Substitutions in a minibinder against a putative restriction endonuclease domain

The target was a putative restriction endonuclease domain-containing protein from Hyphomicrobiales.

Target sequence: MGIAISDTSTGRMSGGDFRAFQAGRPDSERWELIAGIPMMMTPPTLVHNRIASNLERLLSAALARHDPSRTAAQRLGIELGSGDYRPEPDVAVIDADFAENQRFVTRAYLLAEIVSESDDVAVSGMPGRWIDVKRQIYLAHPPCEAVLMVQQGRIEAQLDIRTADSWHSVTLDGPEAELDLPQFGMNCRLGELYDGTPLRPRAHRA

Starting binder sequence: MKQYTVGQFIKMIMAAAKEFVKAYKASGDKEGVKKEYKDKVAELRFMVRNNTTLTDFTKSVLLRLLNDLEDFINRQ

Folding the sequences together gives this model.
């Protein structure tokens, strides 16, 4: 978990201050702004990257058939809440017509995080971790139709799907659990997100 | 009333959650601990709603976090 301190007279960094701060950092550092606090992102593991790639691939394939006005993307910035929140979700569904030099979006329809095993030691559903804050930020984003939190250390995910004026939330547990995202035309077994990781190896060629 | 930043509110909510788990595990009066921490949630909710410097989006995020904490307490 990256830790950074923002100290203004109001106790938070603005979005404009964050852009200036980030521009002064080495390109190898990746930062997000969460509730006015700049947080340096920990470099992802290979497992993290495999899960994110599997999810993006499945979403992009489904969207090409179901709704090609949208596309999946990885490692993007999103600006929320008047610029006080600039998270970088691991995977998102966005409008496909983004501009040539566009680096961030203000609208996302699905927001997903690959949760580290260390972030997952708390009792299920207990608030107070930064990933829990990010989930609530995503749920508060009006265009957001789904939030997906995928565990890295076990085959488990939390899925939030927007209904009329609310959210339907489920925990998906195990490789046979159905991951159903009808708004994006995607249906798969949860285990498919873990293909090619130690949790679901392709070990027949060891 | 003191006007806390969003970061201060998040720290208070995180602390309340951790303190609740510790107190709940240690207590012989489980229902008393649940009530105590639901009262703390109510205090935090009142402070968020009456804050004059936070945006509506930020208040929504904080109130969602407080709802999650209350739901967690109720499920114990």
């Amino acid at each position: 978990m990256g830790i950074a301190i923002s100290d203004t007279s109001t106790g938070r960094m603005s979005g404009g201050d964050f852009r200036a701060f980030q521009a002064g950092r080495p390109d190898s550092e990746r930062w997000e702004l969460i509730a006015g606090i700049p947080m340096m992102m920990t470099p992802p593991t290979l497992v993290h990257n495999r899960i994110a790639s599997n999810l993006e691939r499945l979403l992009s394939a489904a969207l090409a058939r179901h709704d090609p006005s949208r596309t999946a993307a990885q490692r993007l910035g999103i600006e929320l809440g008047s610029g006080d929140y600039r998270p970088e979700p691991d995977v998102a569904v966005i409008d496909a017509d983004f501009a040539e030099n566009q680096r961030f979006v203000t609208r996302a329809y699905l927001l997903a995080e690959i949760v580290s095993e260390s972030d997952d030691v708390a009792v299920s559903g207990m608030p107070g971790r930064w990933i829990d804050v990010k989930r609530q930020i995503y749920l508060a984003h009006p265009p957001c139709e789904a939030v997906l939190m995928v565990q890295q250390g076990r085959i488990e995910a939390q899925l939030d799907i927007r209904t009329a004026d609310s959210w339907h939330s489920v925990t998906l547990d195990g490789p046979e659990a159905e991951l159903d995202l009808p708004q994006f035309g995607m249906n798969c077994r949860l285990g498919e997100l873990y293909d090619g990781t130690p949790l679901r190896p392709r070990a027949h060629r060891a | 009333m003191k006007q806390y930043t969003v970061g201060q509110f998040i720290k208070m909510i995180m602390a309340a959650a951790k303190e609740f788990v510790k107190a709940y595990k240690a207590s012989g009066d489980k229902e008393g601990v649940k009530k105590e921490y639901k009262d703390k949630v109510a205090e935090l909710r009142f402070m968020v709603r009456n804050n004059t410097t936070l945006t509506d989006f930020t208040k929504s995020v904080l109130l969602r976090l407080l709802n999650d904490l209350e739901d967690f307490i109720n499920r114990q």

All structures and binding outcomes described here were computed, not measured.

(1) The Phe57Trp variant was built from the starting design, which served as the first reference. Phe57, in binder helix 3, lay against target Leu80, Gly81, Tyr85, Ile137 and Ala140. The variant was predicted to be a far weaker binder and was set aside. No reliable bound arrangement emerged, suggesting that this largely nonpolar pocket could not accommodate the larger indole ring.

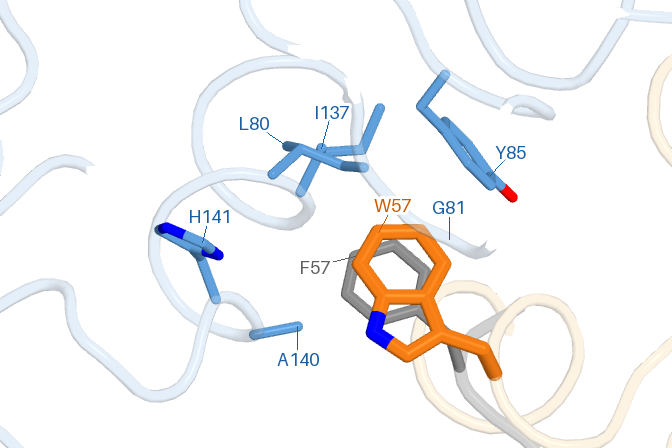
Phe57Trp, with the old side chain in gray, the new one in orange, and target residues including Leu80, Tyr85 and Ile137 in blue. Dashes in these pictures mark polar contacts in a single prediction; some don't hold up in repeat predictions, and the text doesn't count them.

(2) Thr58Asp replaced a helix 3 residue that hydrogen-bonded to target Tyr85. Bearing this substitution, the binder was predicted to bind far more strongly, and it became the reference. Aspartate kept the hydrogen bond and added a salt bridge to target Arg12. The gain probably came from one short, negatively charged side chain satisfying both partners.

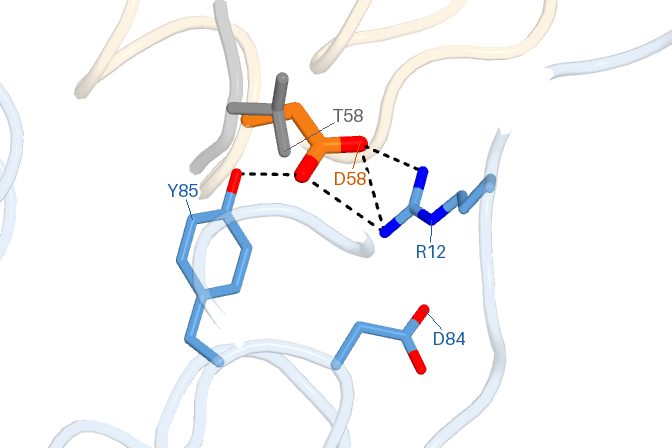
Thr58Asp with target Arg12, Asp84 and Tyr85.

(3) Met14Lys altered binder helix 1, where methionine rested on target Gly128, Arg129 and Trp130. When it was introduced, predicted binding weakened, and the reference stood. Lysine touched Gly128 and hydrogen-bonded to its backbone but left the other two residues. The new bond apparently did not repay the lost packing.

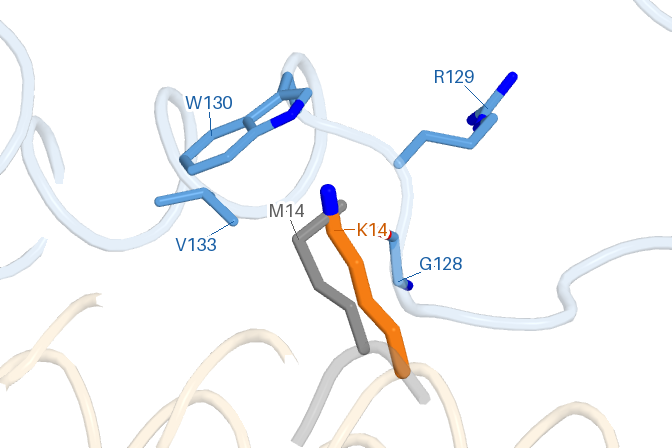
Met14Lys with target Gly128, Arg129, Trp130 and Val133.

(4) Asp68Asn+Leu69Phe changed neighbors in helix 3. In the current reference, Asp68 only grazed target Pro127, Arg135 and Gln136, while Leu69 leaned on Pro127. With both substitutions made, the binder was expected to bind about equally well, and neither was kept. Asn68 remained marginal and Phe69 still met the proline, so little seemed to change locally. Binder Arg64 also came near the like-charged target Arg162.

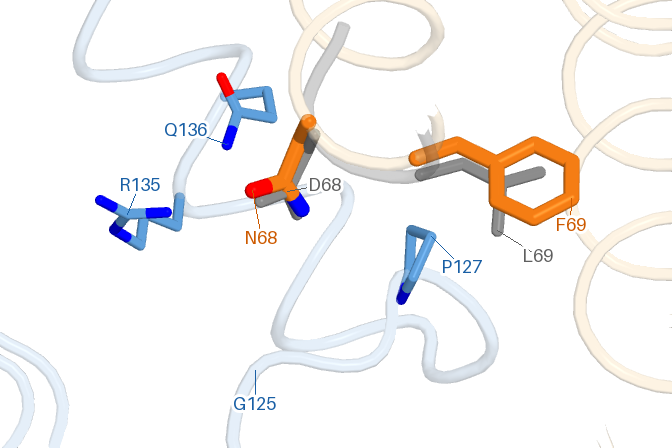
Asp68Asn+Leu69Phe with target Gly125, Pro127, Arg135 and Gln136.

(5) Leu69Lys put a charged residue in place of the leucine beside target Pro127. Adding it made predicted binding essentially no different, and leucine was retained. Lysine formed a salt bridge with target Asp132, but binder Met14 lost contact with target Trp130, as did binder Phe72 with Pro127. The electrostatic gain and the packing losses may have cancelled.

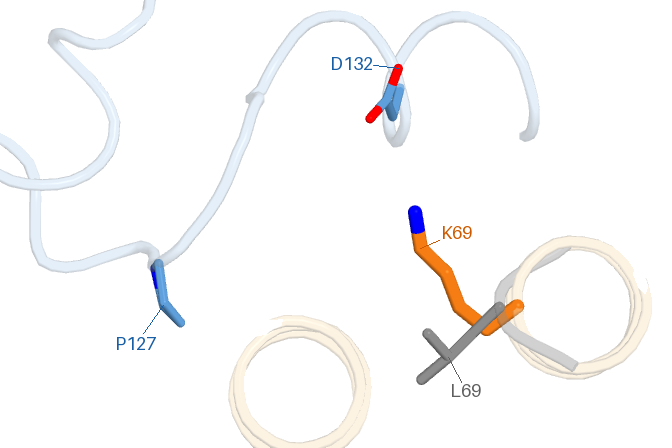
Leu69Lys with target Pro127 and Asp132.

(6) Ser60Asp+Asp68Met changed two lightly engaged helix 3 residues, Ser60 near target Ala140 and Asp68 near target Pro127, Arg135 and Gln136. The computed outcome was an improvement, and this variant became the reference. Asp60 stayed peripheral, whereas Met68 settled against target Gly125, Met126, Pro127, Asp132 and Gln136. Binder Lys11, Ile13 and Phe72 gained contacts with target Trp130, Pro127 and Val123 respectively, although Met14 left Gly128 and Phe72 left Pro127. A flexible, nonpolar side chain filling the space between target loop and helix was a plausible explanation, but neither substitution was tested alone.

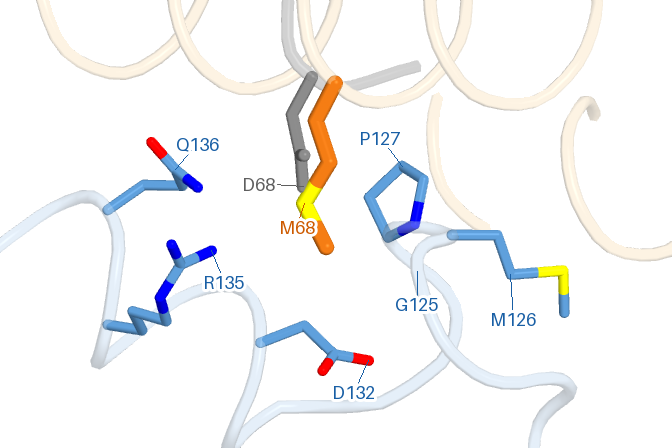
Asp68Met with target Gly125, Met126, Pro127, Asp132, Arg135 and Gln136.

(7) The Val61Phe+Phe72Gln variant was built from the new reference, in whose third helix Val61 touched target Ile137 and Phe72 covered target Val123, Gly125 and Met126. It was modelled as a far weaker binder and was discarded. Phe61 additionally reached target Tyr85, Val133 and Gln136, while Gln72 made only glancing contact. The binder shifted, and its Ile10 and Lys11 parted from target Trp130. The bulky ring may have pried helix 1 out of position, though the loss of Phe72 could also have contributed.

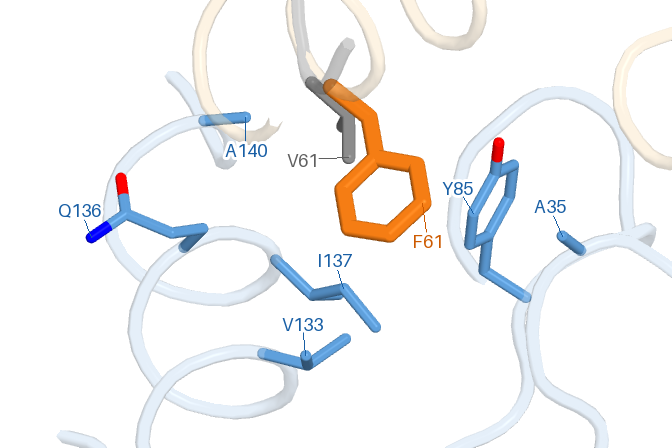
Val61Phe with target residues including Tyr85, Val133, Gln136 and Ile137.

(8) Val6Ile+Met12His affected helix 1, where Val6 sat against target Ala35 and Met12 brushed target Ile3. Bearing both, the binder was predicted to bind less strongly, so neither was carried forward. Ile6 still met Ala35, and His12 had no lasting partner. Binder Lys11, Phe57 and Met68 lost their respective contacts with target Trp130, Leu80 and Gln136, suggesting a dispersed loosening that could not be assigned to either substitution.

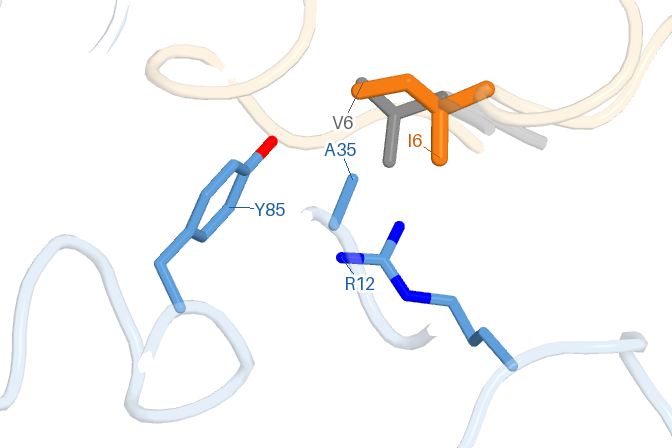
Val6Ile with target Arg12, Ala35 and Tyr85.

(9) Lys40Trp+Asp60Gln combined a helix 2 position lacking stable target contact with one that only skimmed target Ala140. When the pair was introduced, predicted binding stayed about the same, and the reference was kept. Neither new side chain engaged the target further, although binder Arg64 gained a hydrogen bond to the backbone of target Leu139. The negative charge at binder position 60 therefore appeared dispensable.

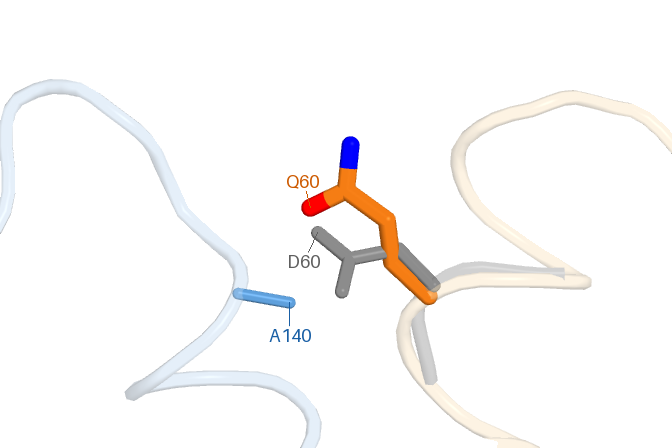
Asp60Gln with target Ala140.

(10) Tyr4Phe+Phe72Ala replaced a binder loop residue with no regular partner and the ring lying over target Val123, Gly125 and Met126. With these made, the binder was expected to bind about as well as the reference, which remained in place. Ala72 still touched Met126, and binder Phe20 joined it there, while binder Ile13 left target Pro127. The ring at position 72 seemed unnecessary, perhaps because Phe20 partly compensated.

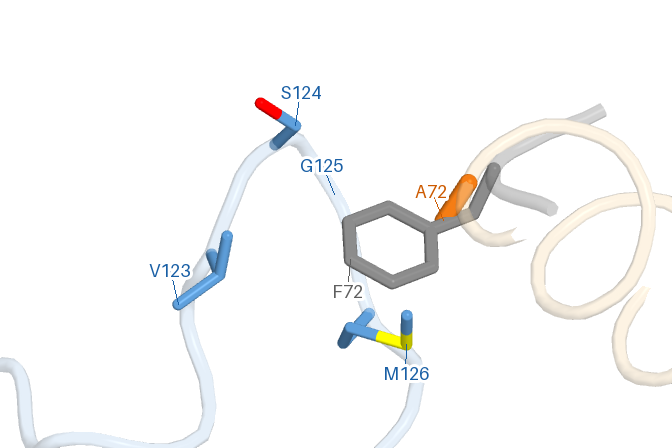
Phe72Ala with target Val123, Ser124, Gly125 and Met126.

(11) Gln8Arg+Phe57Tyr changed an unengaged helix 1 residue and the phenylalanine in the target pocket around Leu80, Tyr85 and Ile137. Adding them made no appreciable difference to predicted binding, and they were not kept. Arg8 found no stable partner. Tyr57 preserved most of the pocket contacts, exchanging packing against Ile137 for a hydrogen bond to its backbone, which may have been an even trade.

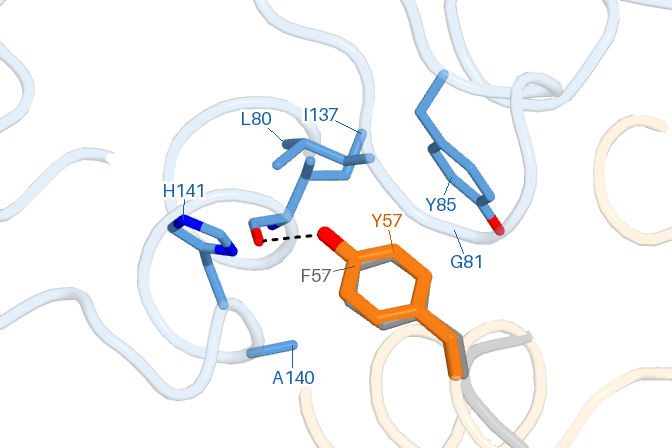
Phe57Tyr with target residues including Leu80, Tyr85, Ile137 and Ala140.

(12) Tyr4Ala+Met68Arg altered the unengaged loop position and the methionine spanning target Gly125 to Pro127, Asp132 and Gln136. The computed outcome was a decline, and the reference stood. Arg68 kept only the packing against Gln136 and brought its positive charge near target Arg135. Binder Lys11, Ile13 and Ala17 also lost contacts. Repulsion and lost packing at position 68 were the likely causes, although an effect of Ala4 was not excluded.

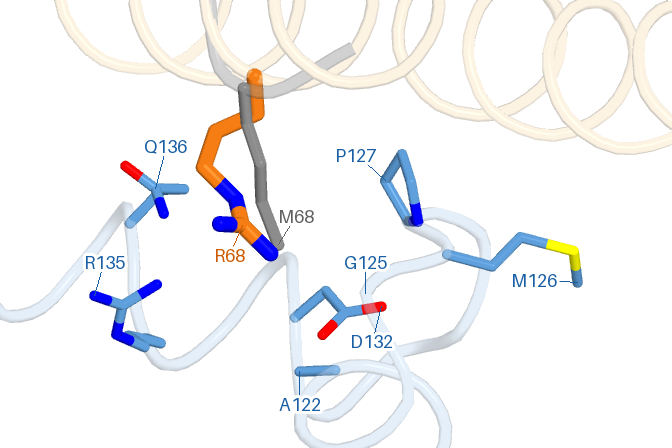
Met68Arg with target residues including Pro127, Asp132, Arg135 and Gln136.

(13) The Phe57Tyr+Leu69Ile variant was built from the reference, in which Phe57 filled its pocket and Leu69 touched target Pro127. It was predicted to be the weaker binder and was dropped. Tyr57 again bonded to the backbone of target Ile137, and Ile69 still met Pro127, but binder Lys11, Ile13 and Ala17 parted from target Trp130, Pro127 and Met126. Since variant 11 had tolerated Tyr57, suspicion fell on isoleucine, whose β-branched shape suits a helix less well than that of leucine.

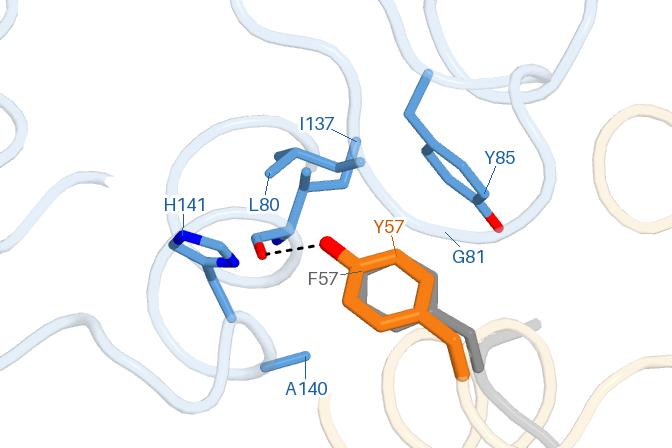
Phe57Tyr with target Leu80, Gly81, Tyr85, Ile137, Ala140 and His141.

(14) Tyr4Ile+Leu69Lys replaced the unengaged loop tyrosine and the leucine resting on target Pro127. Bearing this pair, the binder was predicted to bind less strongly, and the reference was retained. Neither new residue held a target contact. Binder Thr5 reached target Arg12, but the same helix 1 contacts were lost as in variant 13. The salt bridge to target Asp132 seen in variant 5 was absent, possibly because binder Met68 now lay against that aspartate, leaving the lost packing uncompensated. Any contribution from Ile4 remained unresolved.

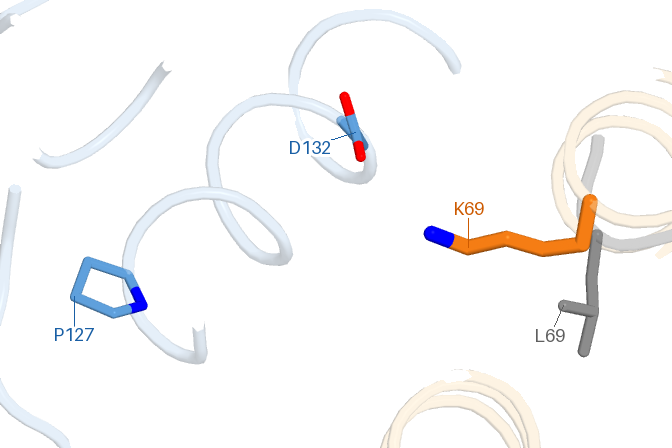
Leu69Lys beside target Pro127 and Asp132.

(15) Val6Met+Val61Leu enlarged the valines touching target Ala35 and Ile137 respectively. When both were introduced, predicted binding weakened greatly, and neither was kept. Met6 remained on Ala35, and Leu61 extended to target Tyr85 and Gln136. However, binder Phe57 lost target Leu80 and Ile137, and binder Lys11 lost target Trp130. As in variant 7, extra bulk at position 61 may have displaced more useful contacts, though it was never tested alone.

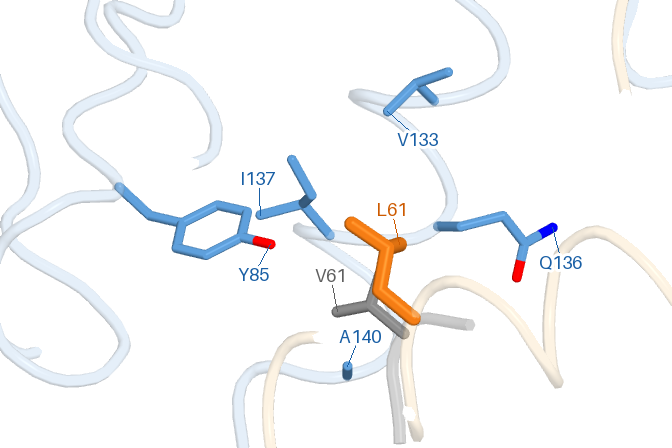
Val61Leu with target Tyr85, Val133, Gln136, Ile137 and Ala140.

(16) Lys11Gln+Met14Leu changed two helix 1 residues lying against target Trp130, with Met14 also touching target Arg129. With these made, the binder was expected to bind less well, and the reference stood. Gln11 lost steady contact, while Leu14 met target Gly128, Trp130 and Val133. Binder Ile13 and Met68 also parted from target Pro127 and Gln136 respectively. The long, unbranched originals may have followed this target loop more closely.

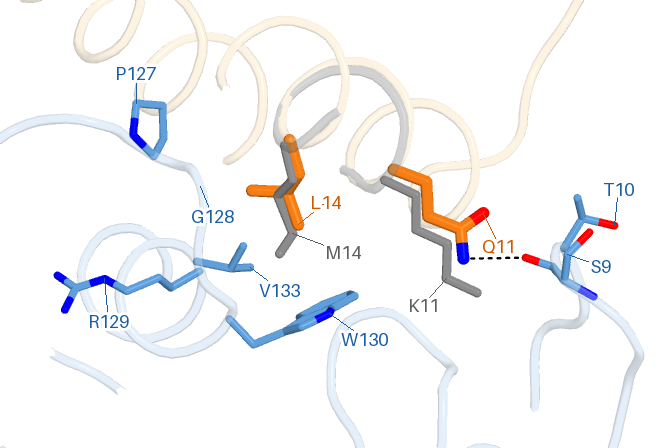
Lys11Gln+Met14Leu with target residues including Gly128, Arg129, Trp130 and Val133.

(17) Met14Asn+Glu19Phe replaced the methionine on target Arg129 and Trp130 and a helix 1 glutamate with no stable target contact. Adding them made predicted binding far weaker, and both were rejected. Asn14 reached only target Gly128, and Phe19 remained unengaged. Despite new contacts elsewhere, binder Ile10 and Lys11 left Trp130, and binder Val21 left target Val123. A short, polar residue at position 14 probably could not sustain the nonpolar cluster around the tryptophan.

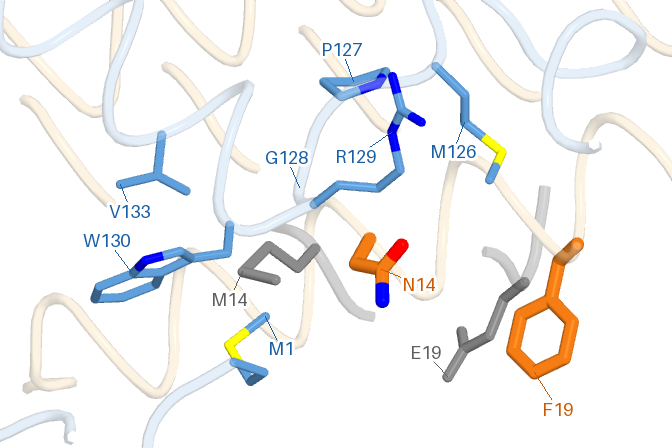
Met14Asn+Glu19Phe with target residues including Gly128, Arg129 and Trp130.

(18) Asp58Tyr replaced the aspartate that formed a salt bridge with target Arg12 and a hydrogen bond with target Tyr85. The computed outcome was a steep decline, and aspartate was retained. Tyr58 rested against Tyr85 but made neither polar interaction. Together with variant 2, this suggested that the site rewarded a compact carboxylate much more than aromatic bulk.

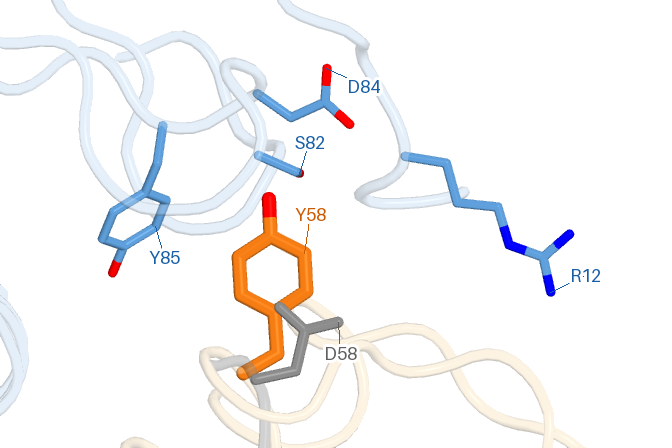
Asp58Tyr with target Arg12, Ser82, Asp84 and Tyr85.

The best design overall was variant 6, which carried Thr58Asp+Ser60Asp+Asp68Met relative to the start. It was predicted to bind far better than the starting design, and its interface was modelled with confidence.

Final binder sequence: MKQYTVGQFIKMIMAAAKEFVKAYKASGDKEGVKKEYKDKVAELRFMVRNNTTLTDFDKDVLLRLLNMLEDFINRQ

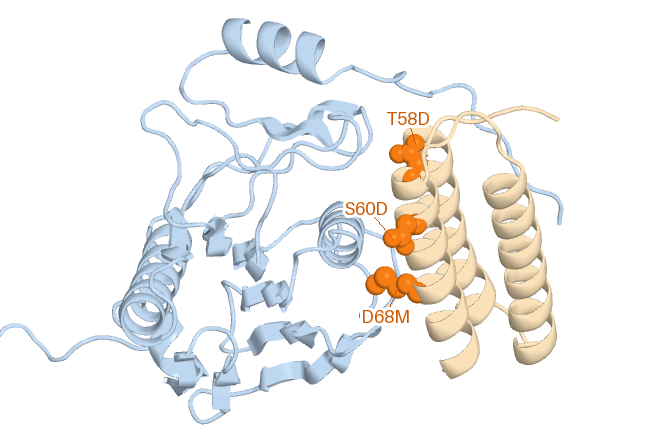
The final complex, with the target in pale blue, the binder in pale orange and the side chains that differ from the start as orange spheres.

The predictions favored a largely nonpolar interface on binder helices 1 and 3, with a charged anchor. That anchor was binder Asp58, paired with target Arg12 and Tyr85. Beside it, position 57 suited phenylalanine in the pocket formed by target Leu80, Gly81, Tyr85, Ile137 and Ala140, with tyrosine tolerated in one pairing. Evidence from paired substitutions also favored a small valine at binder position 61, against target Ile137, and methionine at 68, between the target's Pro127 loop and the following helix. No replacement improved on leucine at binder position 69. On helix 1, the models favored keeping Ile10, Lys11 and Met14 around target Trp130, and Val6 against target Ala35.

The predictions argued against tryptophan at binder position 57, tyrosine at 58, and polar or charged residues at 14. Less directly, they disfavored larger side chains at 61 and a positive charge at 68, near target Arg135. Binder positions 8, 40, 60 and 72 each accepted a substitution within a variant of little net effect. Across the series, new contacts made by a substituted residue seldom improved predicted binding when established packing around target Trp130 or binder Phe57 was lost.